The target is an HNH endonuclease family protein from Streptosporangiaceae.

Target sequence: MRRNAACHPIKGVWYSPYDGKLLKSVKQVDVDHIVPLAYAWRSGAARWSQARRRAFANDLTRPELIVVSHSANIAKGGQGPQSWRPPRRSFWCRYATSWITVKYHYRLFVTRKEKAALLNMLRTCKR

Starting minibinder: MNKKIKEALKELKIISEEEHEEFEKLGNKKEFATDAKGNRITSRKVLKLSPGKPAGSPDYQLKLE

Modelled complex:
Amino acid sequence: MRRNAACHPIKGVWYSPYDGKLLKSVKQVDVDHIVPLAYAWRSGAARWSQARRRAFANDLTRPELIVVSHSANIAKGGQGPQSWRPPRRSFWCRYATSWITVKYHYRLFVTRKEKAALLNMLRTCKR
Amino acid sequence: MNKKIKEALKELKIISEEEHEEFEKLGNKKEFATDAKGNRITSRKVLKLSPGKPAGSPDYQLKLE
Repeated sequence: MRRNAACHPIKGVWYSPYDGKLLKSVKQVDVDHIVPLAYAWRSGAARWSQARRRAFANDLTRPELIVVSHSANIAKGGQGPQSWRPPRRSFWCRYATSWITVKYHYRLFVTRKEKAALLNMLRTCKR
Repeated sequence: MNKKIKEALKELKIISEEEHEEFEKLGNKKEFATDAKGNRITSRKVLKLSPGKPAGSPDYQLKLE
């Protein structure tokens, strides 16, 4: 069941896990693809059917979609973790975990630099 | 969790930066996916949520269209 009624902004305060900002306007938040669509393309999604790419872009089961500040999303763009990571270090474990979970589920490829960055971020996970 | 995630990462196929760039050249990247009406899906498009499915945000339930 839906938690809000329509296309209107969700009432309340949003907390951006990327940068820790508290946001009171829907204009200040984006729905971000943790693995950016452009990055997934370069990681093998270019070979997928349209239906598979649509499933990826709309996936609500894997941790691909996240609500974040517009400013953090713009700074991230289509970059991989070797080029950009959330400024909030306490989110690195979940960001890397989500990235790996999504790529594993979809059998997407990684580069060596990408893998090294993910391993570095995983060091922030507690024991 | 961390151990399982590291194992999953080890199982992902590594490609070179050159191969990563070659994927960039395939097809029309700007149209990653389209909805049933033929409209382009982008990172900023609001998704309609199926009834009963929670949003993916760990800090907030997300209901967007």

All structures and outcomes here are computational predictions, judged at the binding interface rather than measured.

## Trial 1

What valine in place of Ile5, lysine in place of Glu11 and glutamate in place of Lys63 produce is essentially unaltered predicted binding. The smaller valine still reaches target Thr97, Ile100 and Leu122. Lys11 rests against target Tyr104 without glutamate's hydrogen bond, and position 63 makes no lasting contact. The starting design remains the current lead.

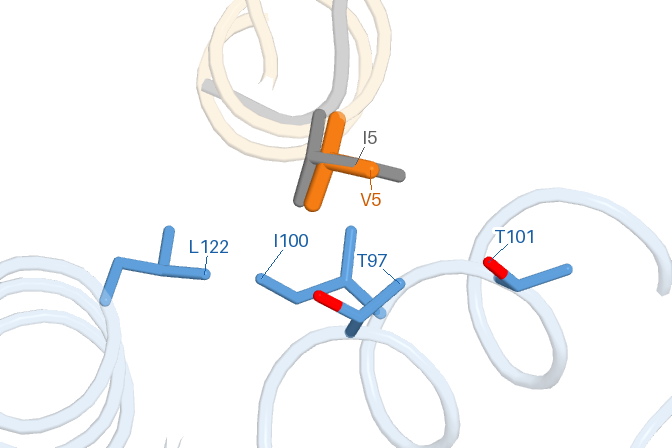
Valine (new, orange) in place of Ile5 (old, gray), with target Thr97, Ile100 and Leu122 (blue). The close-ups each come from a single predicted structure, whose polar contacts are dashed; the text follows the consensus of the predictions, so the two can differ.

## Trial 2

With tyrosine in place of Thr34 and lysine in place of Asp35, the binder is predicted to prove equivalent. The pose shifts, and position 34 loses its backbone hydrogen bonds to target Gln50 and Arg54, residues that the new lysine only grazes. Neither change is kept.

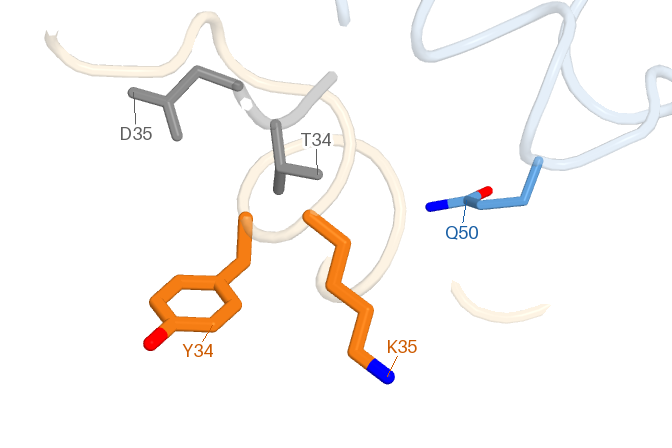
Tyrosine in place of Thr34 and lysine in place of Asp35, with target Gln50.

## Trial 3

If we introduce aspartate in place of Gln61 and phenylalanine in place of Leu62, we see steady predicted binding. The aspartate picks up target Tyr15, while position 62 trades a glancing contact with target Val31 for one with Val13. The current lead stands.

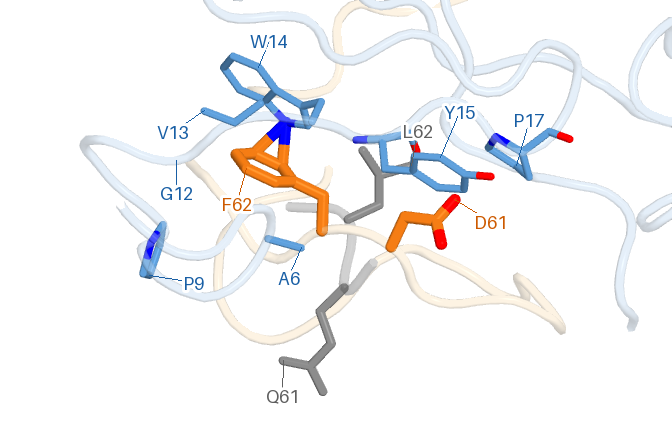
Aspartate in place of Gln61 and phenylalanine in place of Leu62, with target Val13 and Tyr15.

## Trial 4

Introduced into the current lead, lysine in place of Ile5, phenylalanine in place of Leu12 and methionine in place of Glu65 produce a predicted loss in binding. Lys5 adds a hydrogen bond to target Thr101, Phe12 reaches target Ile100, and Met65 brushes target Leu60. A charge beside nonpolar target Ile100 and Leu122, or crowding by the ring, may outweigh these gains. All three are dropped.

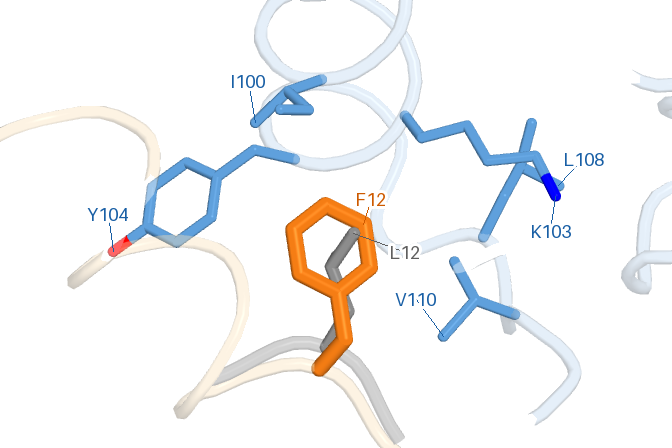
Phenylalanine in place of Leu12, with target Ile100, Lys103, Tyr104 and Val110.

## Trial 5

Assessed with lysine in place of Glu24, tyrosine in place of Arg44 and glutamate in place of Asp59, the binder is predicted to perform like the current lead, which stays. Lys24 turns a salt bridge with target Arg42 into a like-charge pairing. Tyr44 gives up polar bonds to target Asp30 and His70 but settles against Val31, His33 and Leu65 and hydrogen-bonds to Ala57 and Asn58, perhaps compensating. Binder position 59 stays clear.

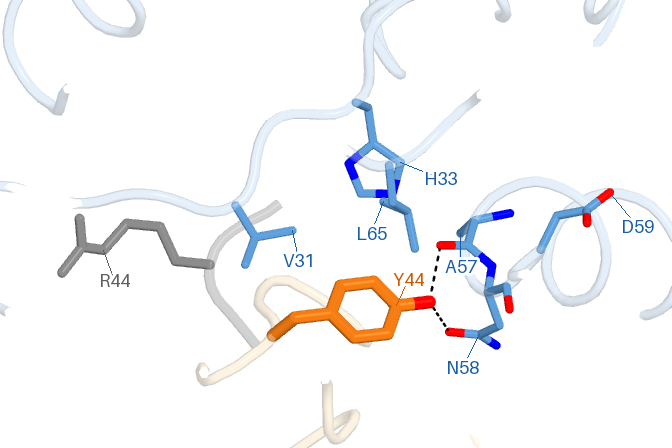
Tyrosine in place of Arg44, with target Val31, His33, Ala57 and Asn58.

## Trial 6

Following a change to arginine in place of His20, alanine in place of Glu21 and isoleucine in place of Gly56, the binder is expected to bind about as strongly as before. Arg20 loses target Tyr39 and brings positive charge near target Arg42, yet still touches that residue and Thr111. Neither Ala21 nor Ile56 engages the target. Nothing is carried forward.

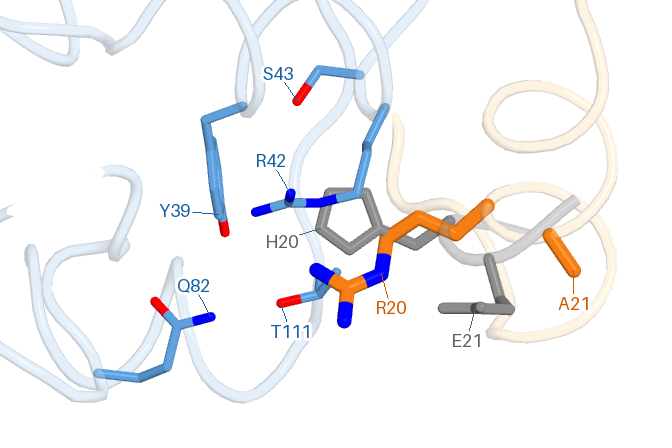
Arginine in place of His20 and alanine in place of Glu21, with target Tyr39, Arg42 and Thr111.

## Trial 7

What phenylalanine in place of Lys29, threonine in place of Arg40 and glutamine in place of Ser57 produce is tighter predicted binding. The lysine lay against target Trp41 alone, whereas the phenyl ring also covers Ala38. An aromatic group suits this nonpolar patch, and the other two positions lack stable contacts, so Phe29 is a plausible contributor, though it is not tested alone. This design becomes the current lead.

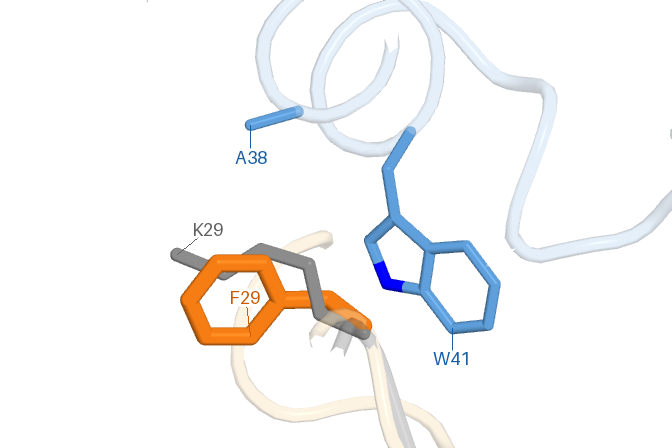
Phenylalanine in place of Lys29, with target Ala38 and Trp41.

## Trial 8

With threonine in place of Leu9 and lysine in place of Val46, the binder is predicted to prove inferior. Shorter and more polar, threonine keeps target Ile100, Lys115 and Leu119 but loses Leu118, probably underfilling this site. Lys46 loses valine's contact with target Asp30 despite their opposite charges. Both changes are discarded.

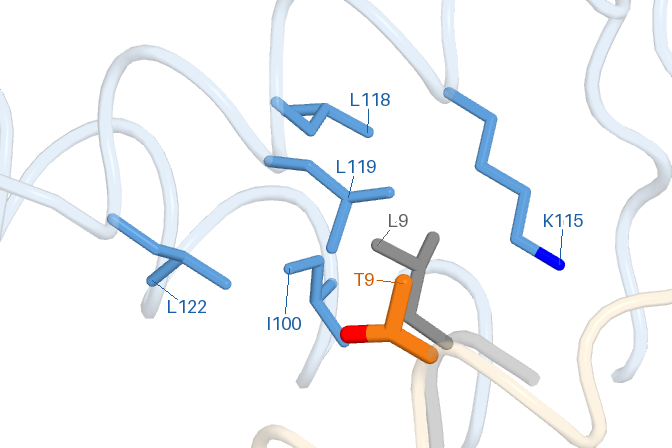
Threonine in place of Leu9, with target Ile100, Lys115, Leu118 and Leu119.

## Trial 9

If we introduce isoleucine in place of His20 and lysine in place of Leu47, we see looser predicted binding. Ile20 keeps target Arg42 but loses Tyr39 and Thr111, and binder Glu17 no longer hydrogen-bonds to that threonine. Lys47 forfeits leucine's packing against target Val31 and His33, along with a backbone hydrogen bond to Val31. Either site could be responsible, and the current lead stays.

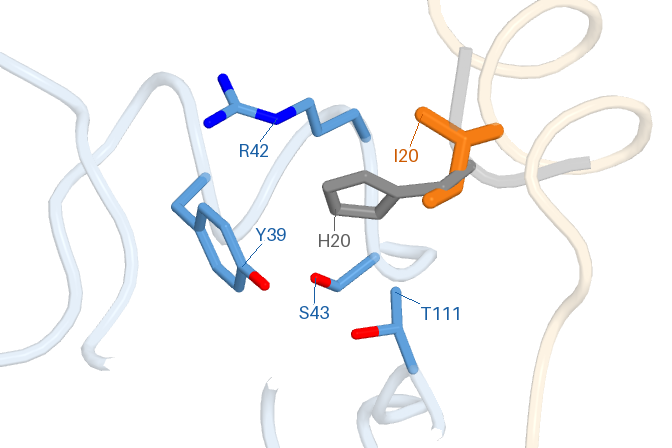
Isoleucine in place of His20, with target Tyr39, Arg42 and Thr111.

## Trial 10

Introduced into the current lead, tyrosine in place of His20, aspartate in place of Asn28 and aspartate in place of Ala33 reduce computed binding. Tyr20 preserves histidine's contacts and hydrogen-bonds to target Arg42, while position 28 still skims target Trp41. However, Asp33 loses alanine's close fit against target Arg53 and Arg54, and neighbouring backbone hydrogen bonds to both disappear. The bond from binder Glu17 to target Thr111 also breaks. The changes are dropped.

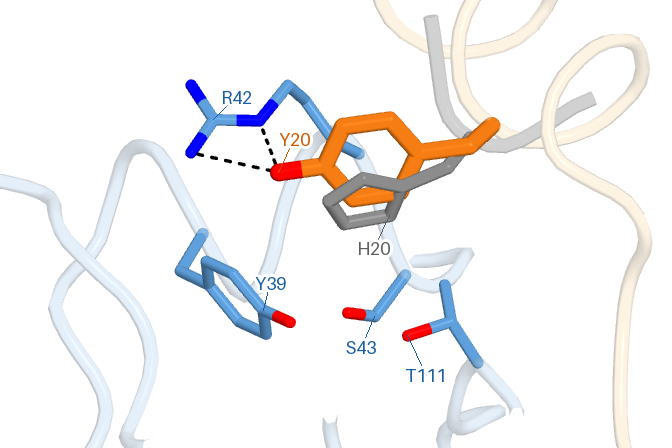
Tyrosine in place of His20, with target Tyr39, Arg42 and Thr111.

## Trial 11

Assessed with proline in place of Ile15 and alanine in place of His20, the binder is predicted to underperform the current lead. Proline has no amide hydrogen, which fits the loss of the backbone bond to target Val110. Alanine reaches none of histidine's partners, and binder Glu17 again releases target Thr111. Neither change is retained.

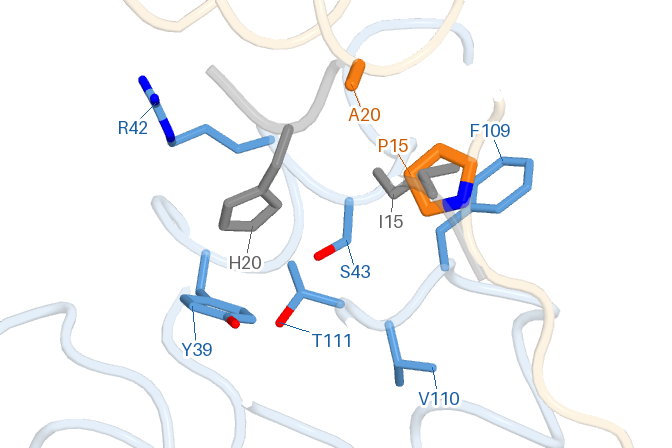
Proline in place of Ile15 and alanine in place of His20, with target Arg42, Phe109, Val110 and Thr111.

## Trial 12

Following a change to aspartate in place of Glu11 and serine in place of Ala55, modelled binding is about as strong as before. The shorter acid touches target Tyr104 without hydrogen-bonding to it, suggesting, as in trial 1, that this bond is dispensable. Position 55 remains off the interface. The current lead is unchanged.

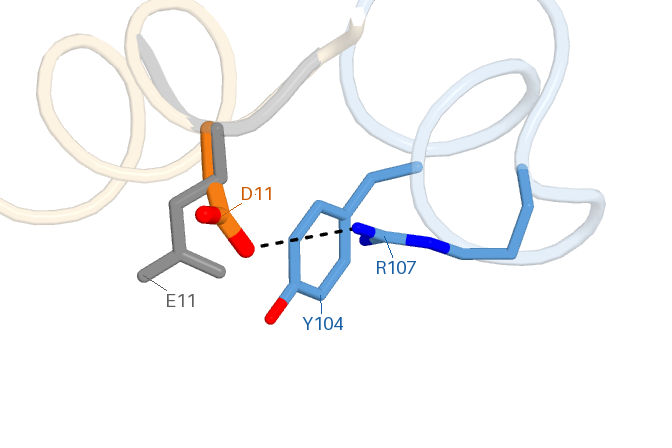
Aspartate in place of Glu11, with target Tyr104 and Arg107.

## Trial 13

What asparagine in place of Phe23 and tyrosine in place of Phe32 produce is little difference in predicted binding. Asn23 exchanges packing against target Gly44, Arg47 and Phe109 for a hydrogen bond to the backbone of Arg42. Tyr32 leaves the site formed by target Leu37, Trp41, Arg53 and Phe56. Binder Ile14 and Ile15 gain packing in the shifted pose, but the contacts do not fully explain why such losses are tolerated. The pair is not adopted.

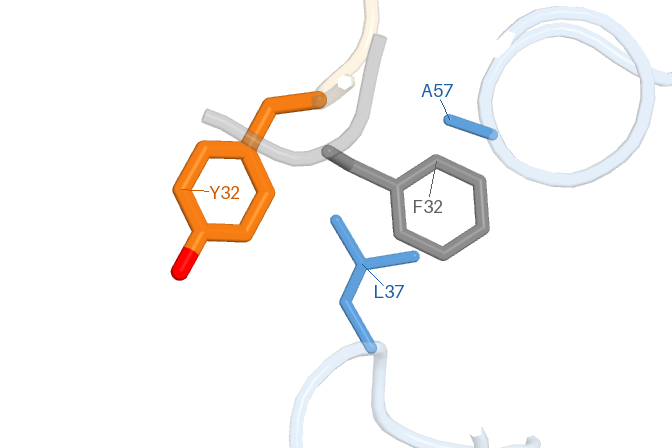
Tyrosine in place of Phe32, with target Leu37 and Ala57.

## Trial 14

With methionine in place of Ile15 and phenylalanine in place of Leu26, the design is expected to prove a poorer binder. Met15 keeps its backbone bond to target Val110 and adds Ser43. Phe26 leans on target Trp41 but loses the backbone hydrogen bond to it. The cost may also be indirect, since binder Glu17 loses target Thr111 and binder His20 loses target Tyr39. The current lead stands.

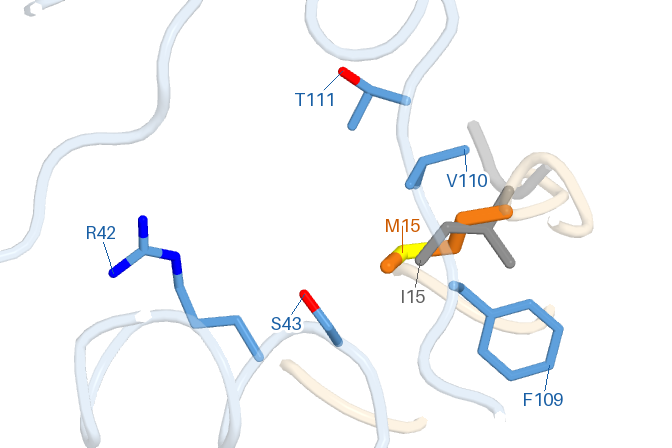
Methionine in place of Ile15, with target Ser43, Phe109 and Val110.

## Trial 15

If we introduce leucine in place of Ala36 and isoleucine in place of Leu62, we see tighter predicted binding. Leu36 lies against target Arg54, which alanine hardly reached. Position 62, previously unengaged, now meets target Val31, Leu60 and Leu65. Nearby, binder Tyr60 gains target Trp14 and Val26, and the backbone of binder Glu65 bonds to target Asn58. Added nonpolar burial probably helps, though the two changes cannot be separated. Both enter the current lead.

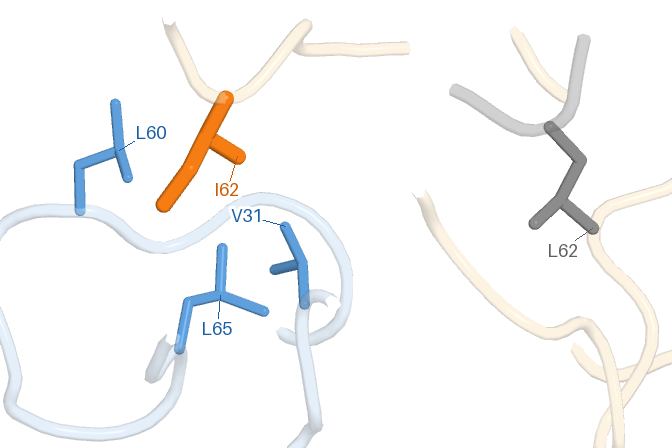
Isoleucine in place of Leu62, with target Val31, Leu60 and Leu65.

## Trial 16

Introduced into the current lead, phenylalanine in place of Ile5, valine in place of His20 and glutamate in place of Ala55 produce a loss in modelled binding. Phe5 keeps isoleucine's partners, and Glu55 has none. Val20 loses target Tyr39, Thr111 and a hydrogen bond to Arg42, while binder Glu17 again separates from target Thr111, a plausible source of the decline. The changes are set aside.

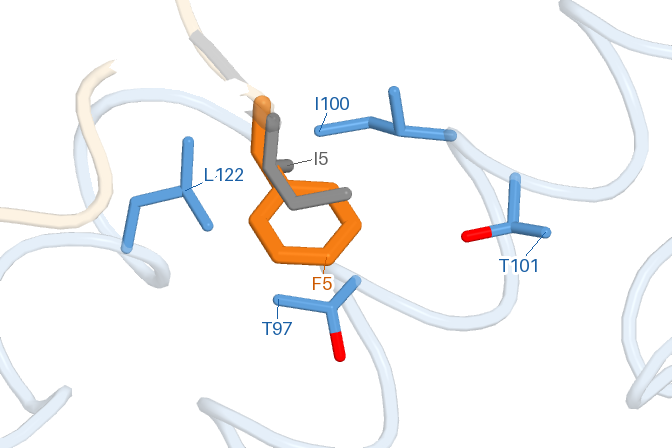
Phenylalanine in place of Ile5, with target Thr97, Ile100 and Leu122.

## Trial 17

Assessed with leucine in place of Lys13, glutamate in place of Asp35 and arginine in place of Glu65, the binder is predicted to fall far below the current lead. Leu13 preserves lysine's contacts, and Glu35 gains a salt bridge to target Arg54. However, position 65 loses its backbone bond to target Asn58, and binder residues 32 to 34 lose contacts with target Ala57, Arg53 and Gln50. The shifted pose may contribute, but the contacts do not explain so large a drop. None is kept.

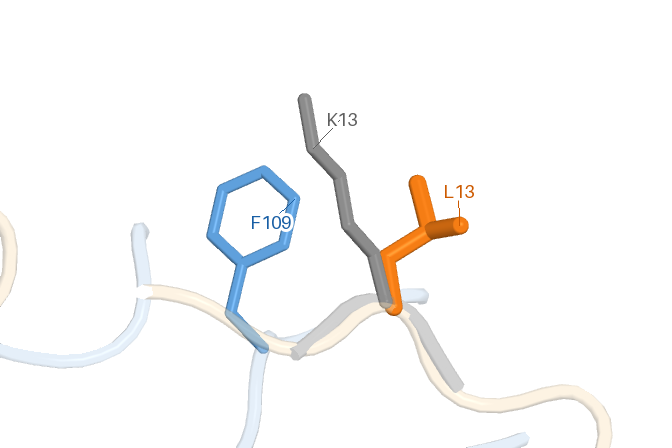
Leucine in place of Lys13, with target Phe109.

## Trial 18

Following a change to leucine in place of Ala33 and proline in place of Gln61, the binder is expected to bind more weakly. Leu33 leaves target Arg53 and only grazes Leu37, while binder Phe32 loses target Ala45 and Phe56. The larger side chain may displace the strand, although Pro61, itself out of contact, could reshape its loop. Both are dropped.

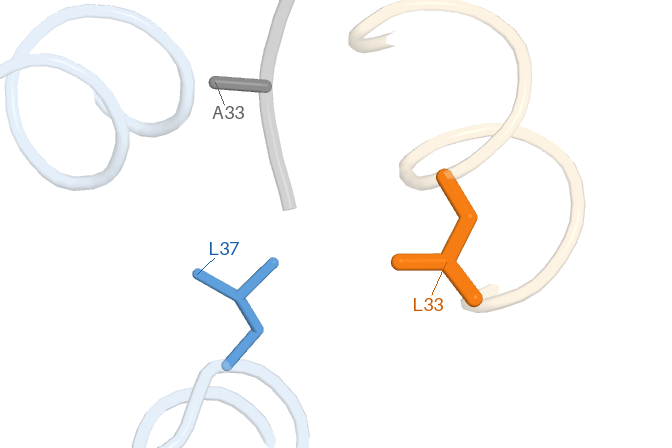
Leucine in place of Ala33, with target Leu37.

## What the predictions favor

The best design comes from trial 15 and carries Phe29, Leu36, Thr40, Gln57 and Ile62. It is predicted to bind far better than the start, with a confidently modelled interface.

Final sequence: MNKKIKEALKELKIISEEEHEEFEKLGNFKEFATDLKGNTITSRKVLKLSPGKPAGQPDYQIKLE

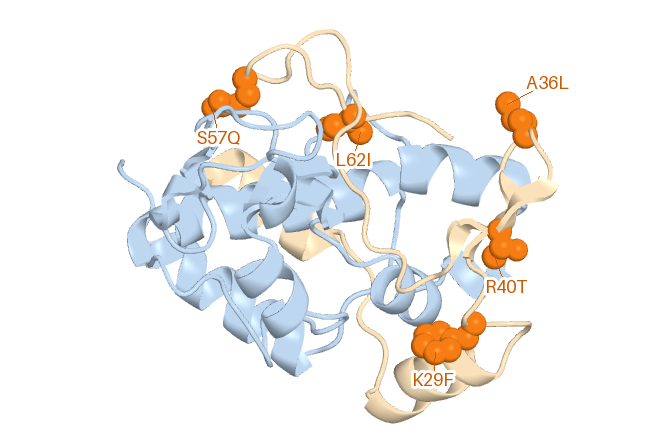
The final complex, with the target pale blue, the binder pale orange and changed side chains as orange spheres.

The predictions favor broad nonpolar coverage: an aromatic ring at binder position 29 against target Ala38 and Trp41, leucine at 36 along target Arg54, and isoleucine at 62 against target Val31, Leu60 and Leu65. They also favor keeping aliphatic side chains at binder positions 5, 9 and 47, a small alanine at 33, and backbone pairing with target Val31 and Val110.

Histidine suits binder position 20, with arginine tolerated. Every design that loses the neighbouring hydrogen bond from binder Glu17 to target Thr111 fares worse, whereas binder Phe23 and Phe32 can be replaced together despite their extensive contacts. Because changes come in groups, the cautions are inferences: avoid polar residues at binder positions 9 and 47, proline at 15, larger side chains at 33, and replacements at 20 that unseat Glu17.